A nanobody against an SRPBCC domain-containing protein

A lysine projects from a β-strand of the target, an SRPBCC domain-containing protein from the Bacteroidota/Chlorobiota group, and the CDR2 loop of the starting nanobody gathers around it. The site continues along nonpolar strand residues to two adjacent prolines, with a helix-borne arginine nearby.

Target sequence: MKKSDPPIVIKTSFDIGTATLWKALTHLPEMKNWYFEMLEAFEARKGFKTSFKVNSEDRTFTHIWEVTEVVPGEKITYSWHFEEYPGSSTSTFEISGTDHQSELVLTVWVQEDFPPGIPEFKRESCIGGWEYFLHGNLKNYLSA

Starting nanobody: EVQLVESGGGLVQAGGSLRLSCVASGINISYHYFAWYRQPPGNERDWVATIYEDLKYYADSVKGRFTVSRDNAKNTLYLQMNSLEPEDTATYYCWDEKYDIWGQGTLVTVSS

In silico complex, binder last:
């Protein structure tokens, strides 16, 4: 993935209100249920930083996040890079809807080029991972 | 089968405008992620603009000058290009992300 690439954009709709969706996206105990269970800390506050490790095949990905923008109940952006590899991106979650129906738009922008030849950094792999989280895990979590 | 066909390219003076069309056949474009790319002579393809449902995104180099749009009834995507500059000279392609298919391209030449 390169800085010159188009953004990744994924839309998902839910039969729950925007406040419930916002809590699922920003409340650590909920994030551990659908997103990353190894998350140790998260706060929806500009400047908040967190780190956690994920292993994929025989590679380790130490995730480093910094929250860069928060509009409470509506929008959160955090930067995303890995200790082991060059490259960085931003992930923006935007919420719209009512108290009983909501829509999520995820937009991912590459800020610094990721290395070629790493399977996890292919655009298709990244899209597949986000669909797994948002269309799969988050949908199931919020349907329970 | 599934095809994308660009048209509307040509020669235009700097500061001028063009509208490109991308006609899709064999697919319903209503919910697909589509992008416009351009390939300047002797260079790689560069992303220009994206349309995904009612969401629109632009490369920094064209933001404010170009507008992407869709007519679902005509199964057609558009790229409106205003305030054209010589650096906009390229072959323009449309791309469907889901099927990973490209049109054959339409040439835009911007003279100074």
């Amino acid at each position: 993935m390169k800085k010159s690439d188009p953004p990744i954009v994924i839309k998902t709709s839910f039969d729950i209100g925007t406040a419930t969706l916002w809590k699922a996206l920003t409340h650590l105990p909920e994030m551990k249920n659908w997103y990353f269970e190894m998350l140790e800390a998260f706060e929806a506050r500009k400047g908040f930083k967190t780190s956690f490790k994920v292993n994929s095949e025989d590679r380790t990905f130490t995730h480093i996040w910094e929250v860069t923008e928060v509009v409470p109940g509506e929008k959160i952006t955090y930067s995303w890079h890995f200790e082991e590899y060059p490259g960085s991106s931003t992930s923006t979650f935007e919420i719209s809807g009512t108290d009983h129906q909501s829509e999520l738009v995820l937009t991912v922008w590459v800020q610094e080029d990721f290395p070629p030849g790493i399977p996890e950094f292919k655009r298709e792999s990244c899209i597949g991972g986000w669909e797994y989280f948002l269309h799969g895990n988050l949908k199931n979590y919020l349907s329970a | 089968e599934v095809q994308l066909v660009e048209s509307g390219g040509g020669l235009v003076q700097a500061g001028g405008s063009l509208r490109l069309s991308c006609v899709a056949s064999g697919i319903n474009i209503s919910y697909h992620y589509f992008a416009w790319y351009r390939q300047p002579p002797g260079n790689e393809r560069d992303w220009v603009a994206t349309i995904y449902e009612d969401l629109k995104y632009y490369a920094d180099s064209v933001k404010g000058r170009f507008t992407v749009s869709r007519d679902n009834a005509k199964n057609t995507l558009y790229l409106q290009m205003n305030s054209l500059e010589p650096e906009d000279t390229a072959t323009y392609y449309c791309w469907d992300e889901k099927y990973d298919i490209w049109g054959q391209g339409t040439l835009v030449t911007v003279s100074s």

All structures and effects on binding here are computed estimates, untested by experiment. Numbering is sequential along each chain, not by an antibody scheme, and residues belong to the nanobody unless assigned to the target. Each mutant is made from, and compared with, the best design so far, called the baseline.

1. K56L replaces a CDR2 lysine that has no steady contact with the target. Applied to the baseline, the mutation is predicted to favor binding, and it is carried forward. Leucine makes no steady contact either, so the gain may be indirect, perhaps through loop shape or the removal of a positive charge.

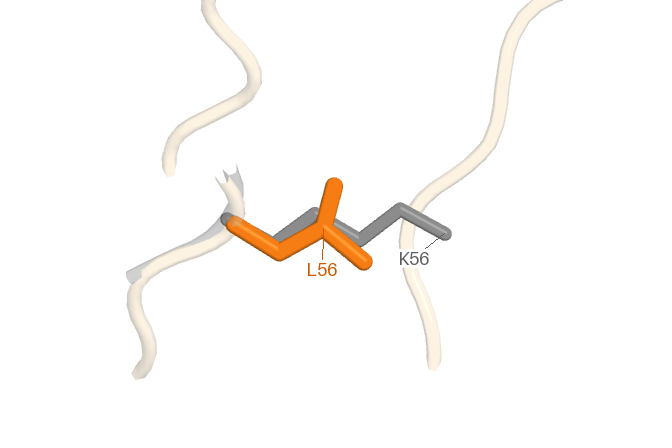
K56L, with no target residue near enough to draw; close-ups show old side chains gray, new ones orange and target residues blue. Each close-up shows one of several predicted models, with close polar atoms joined by dashes; the text follows the consensus of the predictions, so the two can differ.

2. Y52F, D54L and L55V alter CDR2 together. Y52 packs against target V9 and K11, D54 forms a salt bridge with that lysine, and L55 lies against target K11 and V105. Grafting them onto the baseline greatly loosens its predicted grip. No reliable pose emerges. Losing a charge partner and trimming the packing around the lysine may both matter, but the effects cannot be separated.

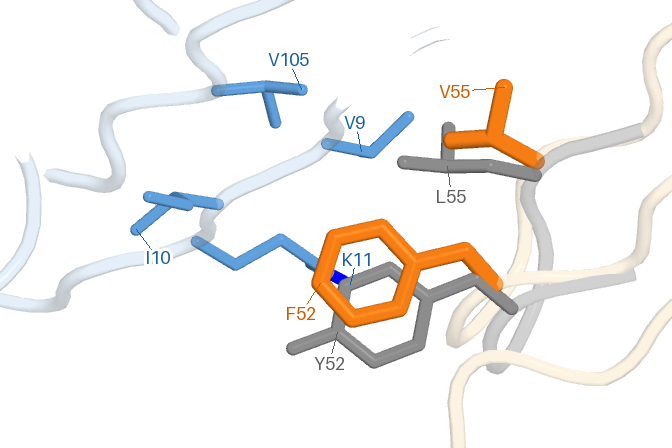
Y52F and L55V, laid onto the earlier pose, with target V9, I10, K11 and V105.

3. L55F alone puts an aromatic ring where leucine meets target K11 and V105. In short, binding is expected to be much worse. The mutant has no dependable placement, which suggests that hydrophobicity is not enough here and that leucine's shape matters.

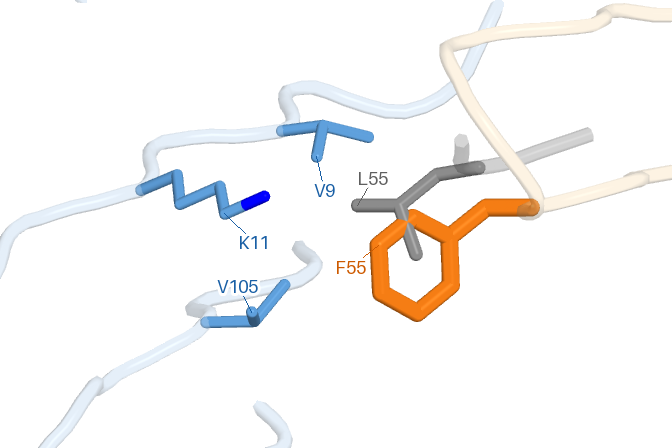
L55F with target V9, K11 and V105.

4. D54E lengthens an acid that pairs with target K11. Against the baseline, predicted binding is about a tie, and D54 stays. Glutamate keeps the salt bridge but comes close to the like-charged target E103, which may offset any benefit of its reach.

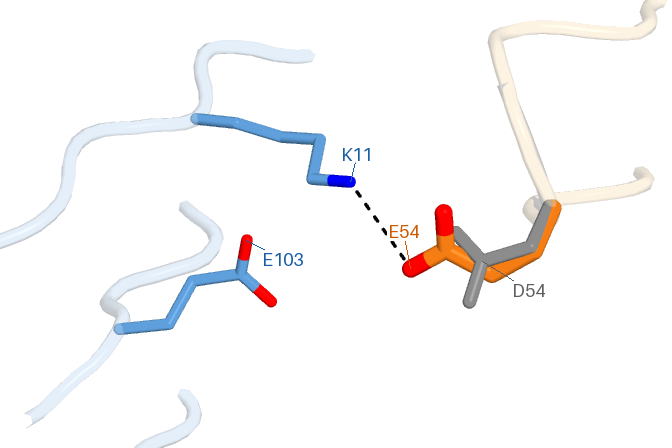
D54E with target K11 and E103.

5. E53M removes the neighboring acid, which both packs against target K11 and forms a salt bridge with it. The mutation strongly disfavors binding in the model. The complex no longer settles into a credible pose, probably because methionine offers similar length without the complementary charge.

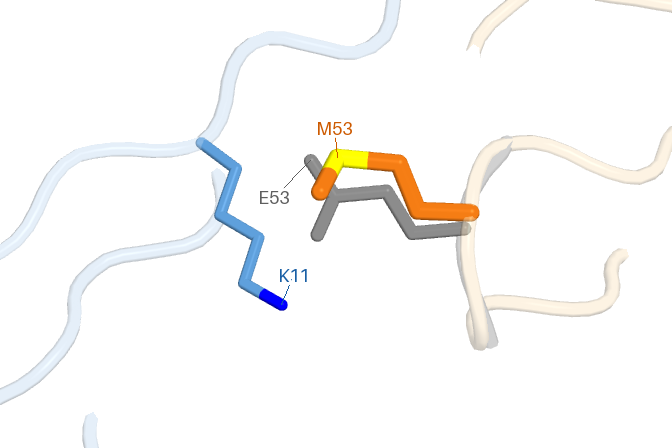
E53M with target K11.

6. W95Y shrinks a CDR3 tryptophan that only grazes target P6 and R123. Introducing it sharply weakens the baseline's computed hold. Tyrosine has no steady target contact. Losing such light contacts hardly explains the penalty, so the larger ring may also support the nanobody's own binding surface.

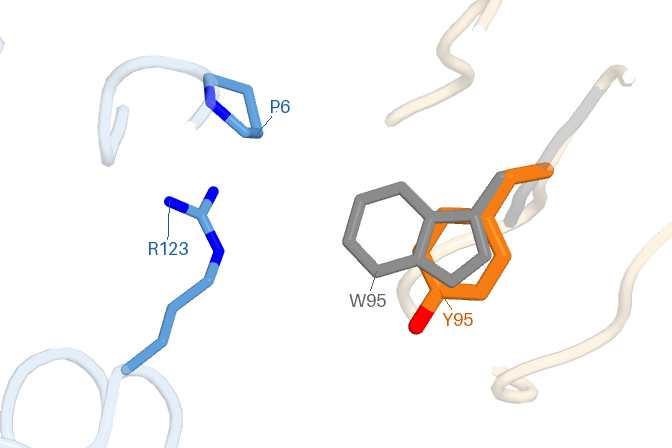
W95Y with target P6 and R123.

7. Y57F removes the hydroxyl from a CDR2 tyrosine that packs against target P7, V9, T107 and W109 and hydrogen-bonds to target T107. The forecast is much poorer binding. Phenylalanine keeps the packing and loses the hydrogen bond, suggesting that this largely nonpolar patch is best met by a ring with a polar tip.

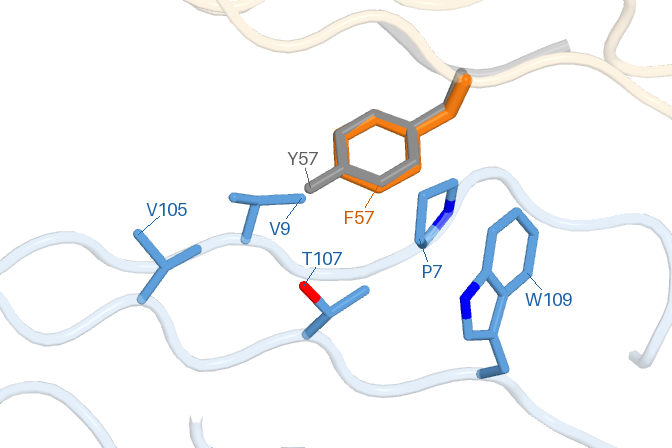
Y57F with target P7, V9, V105, T107 and W109.

8. L55M, Y57T and E97D span two loops. L55 touches target K11 and V105, Y57 covers the patch around target T107, and E97 in CDR3 forms a salt bridge with target R123. In predicted binding, the baseline has a large advantage. The mutant cannot be placed with confidence. Loss of the tyrosine ring is a plausible cause, though this mutant does not isolate it.

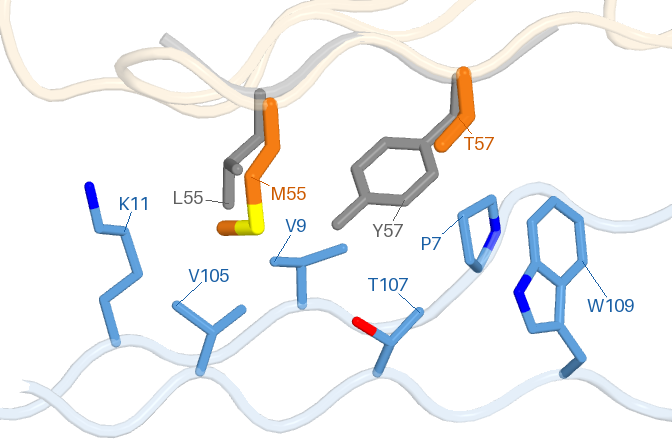
Y57T and L55M, laid onto the earlier pose, with target P7, V9, K11, V105, T107 and W109.

9. E53Y exchanges the glutamate paired with target K11 for an aromatic residue. Applied to the baseline, it is predicted to disfavor binding. Tyrosine still packs against the lysine, but the salt bridge is gone and L55 loses its own contact with that residue. Together with E53M, this suggests that packing cannot substitute for the charge.

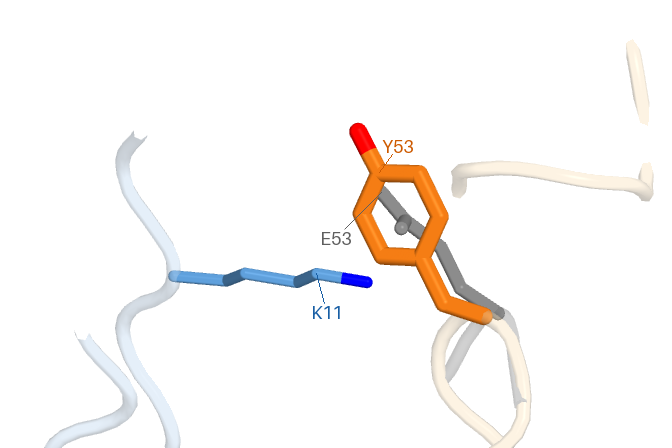
E53Y with target K11.

10. Y33T, F34L and Y52V reduce three aromatic residues. Y33 in CDR1 packs against target V9 and hydrogen-bonds to target R123 and the backbone of target P7. F34 has no steady target contact, while Y52 touches target V9 and K11. Grafting them onto the baseline greatly loosens its modeled grip. Neither T33 nor L34 holds a steady contact, and V52 reaches only target V9. The Y57 hydrogen bond and E97 salt bridge also vanish, so the shorter side chains may collectively unsettle the wider interface.

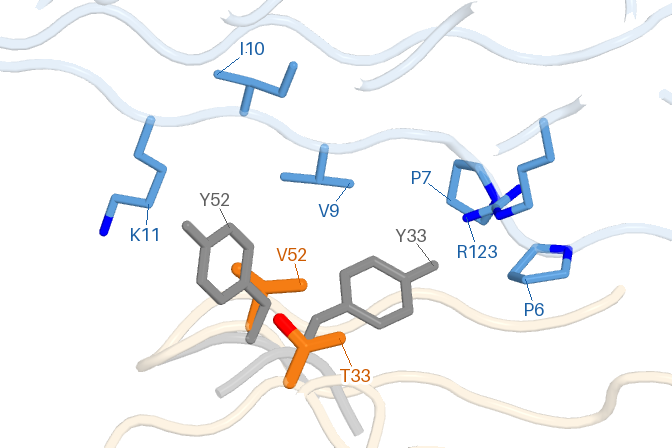
Y33T and Y52V with target P6, P7, V9, I10, K11 and R123.

11. T50V swaps a hydroxyl for a methyl group on a CDR2 residue that just brushes target P6. The expected result is better binding, and the mutant becomes the baseline. V50 packs against that proline, as Y33 now does, while framework Y37 gains packing and a hydrogen bond with target D5. A nonpolar group of the same size probably suits the proline ring better and lets the neighbors close in.

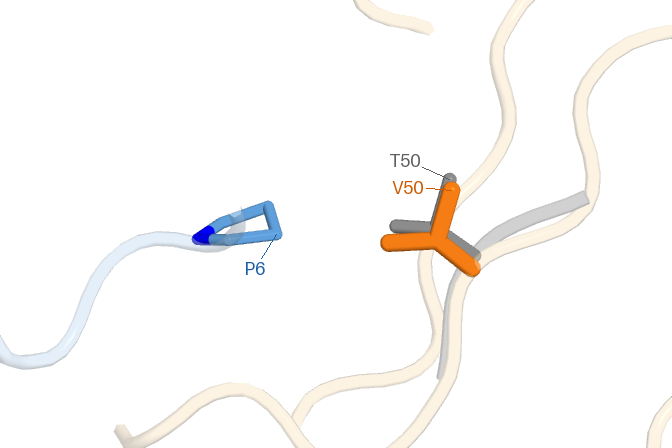
T50V with target P6.

12. I29V, Y31E and F34L change three CDR1 residues, none in steady contact with the target. Against the baseline, the predicted advantage goes to the mutant, and all three are kept. The new residues make no steady contacts either, and Y37 loses its packing against target D5. The contacts do not explain the gain, and no single mutation can be credited.

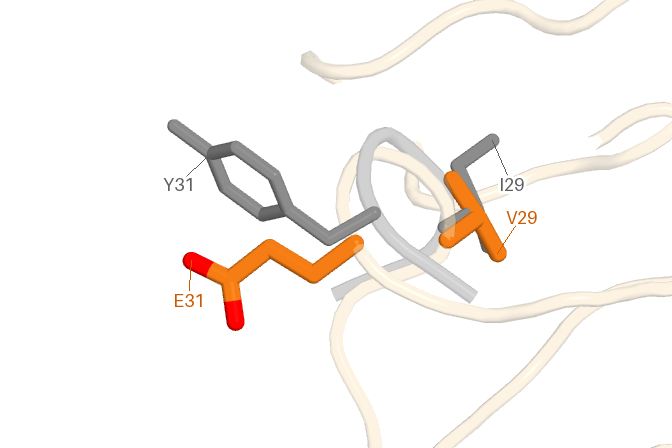
I29V and Y31E, with no target residue near enough to draw.

13. V50I adds one carbon to the valine resting on target P6. This strongly disfavors binding in the model. Isoleucine touches both target P6 and P7, but Y33 loses its contact with target P6, Y37 its hydrogen bond to target D5, and framework D46 its packing against target S4. The extra bulk seems to push apart a space that valine already fills.

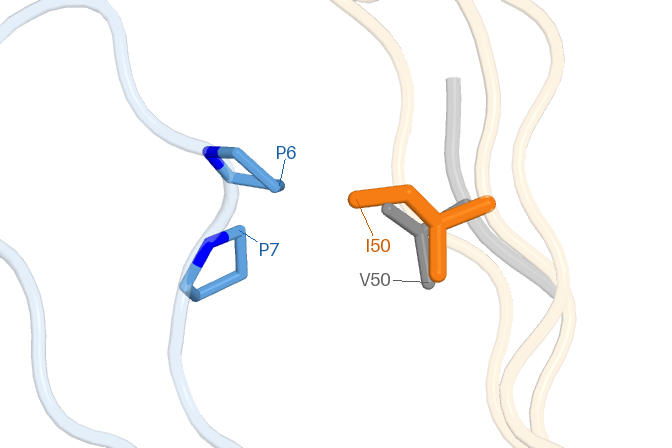
V50I with target P6 and P7.

14. Y52I puts a branched aliphatic residue in place of the ring against target V9 and K11. Introducing it weakens the baseline's predicted hold. Like valine earlier, isoleucine retains only the contact with target V9. The tyrosine's reach is probably needed to lie along the lysine as well.

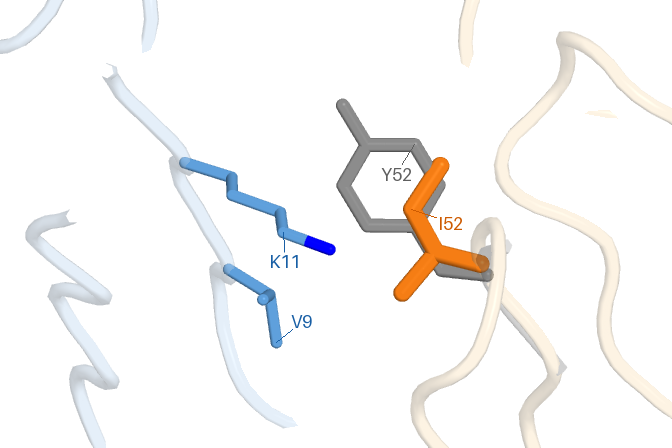
Y52I with target V9 and K11.

15. Y57H offers a smaller polar ring where tyrosine packs against target P7, V9, T107 and W109. Much worse binding is expected. Histidine keeps only target P7 and W109, and Y33 loses its hydrogen bond to target R123. The Y57 hydrogen bond to target T107 is not evident in this baseline, so the losses with phenylalanine and histidine may reflect tyrosine's overall fit more than that one bond.

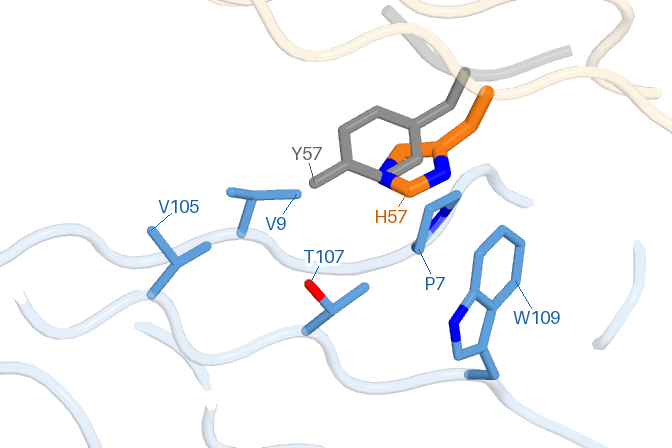
Y57H with target P7, V9, V105, T107 and W109.

16. Y33V, V50T and Y52V replace two tyrosines and restore the original threonine. Y33 packs against target P6 and V9 and hydrogen-bonds to target P7 and R123, V50 rests on target P6, and Y52 touches target V9 and K11. The computed binding comparison heavily favors the baseline. V33 has no steady contact, T50 only skims the proline, and V52 misses the lysine. Y37, D46 and W47 also lose interactions with target S4 or D5, suggesting that the central packing helps secure this edge.

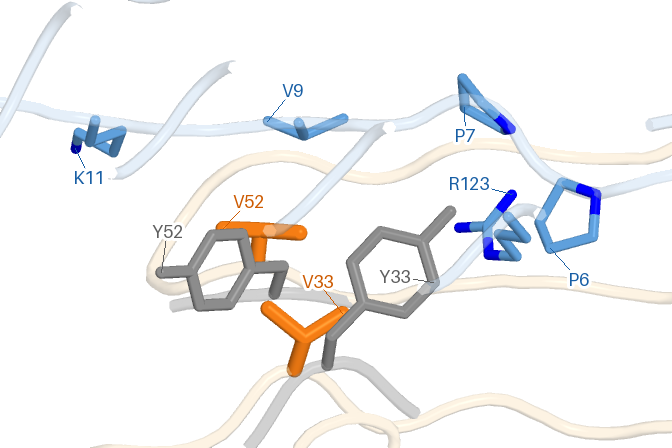
Y33V and Y52V with target P6, P7, V9, K11 and R123.

17. E97D shortens the acid that pairs with target R123 and, in this baseline, packs against target I127. Applied to the baseline, it is predicted to disfavor binding strongly. Aspartate keeps the salt bridge but loses the isoleucine contact, so glutamate's extra methylene probably supplies useful packing and reach.

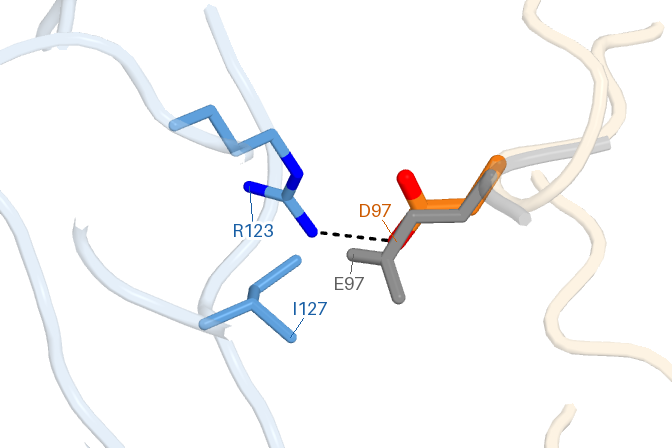
E97D with target R123 and I127.

The best design is mutant 12, carrying I29V, Y31E, F34L, T50V and K56L. Its modeled interface is confident, and it is predicted to bind far better than the starting nanobody.

Final sequence: EVQLVESGGGLVQAGGSLRLSCVASGINVSEHYLAWYRQPPGNERDWVAVIYEDLLYYADSVKGRFTVSRDNAKNTLYLQMNSLEPEDTATYYCWDEKYDIWGQGTLVTVSS

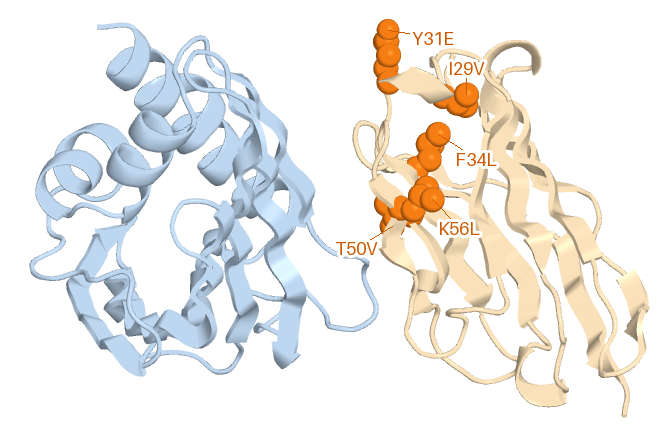
The final complex, target pale blue and nanobody pale orange, with side chains that differ from the start as orange spheres.

The predictions favor a binder that meets target K11 with both charge and packing: glutamate at 53, either acid at 54, and Y52 and L55 alongside. Target R123 and I127 call for the full length of E97, with tryptophan at 95. Around target P6, P7 and V9, the preference is for tyrosine at 57, a small nonpolar valine at 50, and Y33, although that residue is only changed in combination. Framework Y37, D46 and W47 line the target's N-terminal loop, but their importance is untested.

The changes to avoid, by these predictions, are neutralizing E53, shortening E97, shrinking the interface aromatics, removing the Y57 hydroxyl, and adding bulk at 50 or 55. The room for improvement appears to lie in a closer nonpolar fit at target P6 and in loop residues just outside the interface.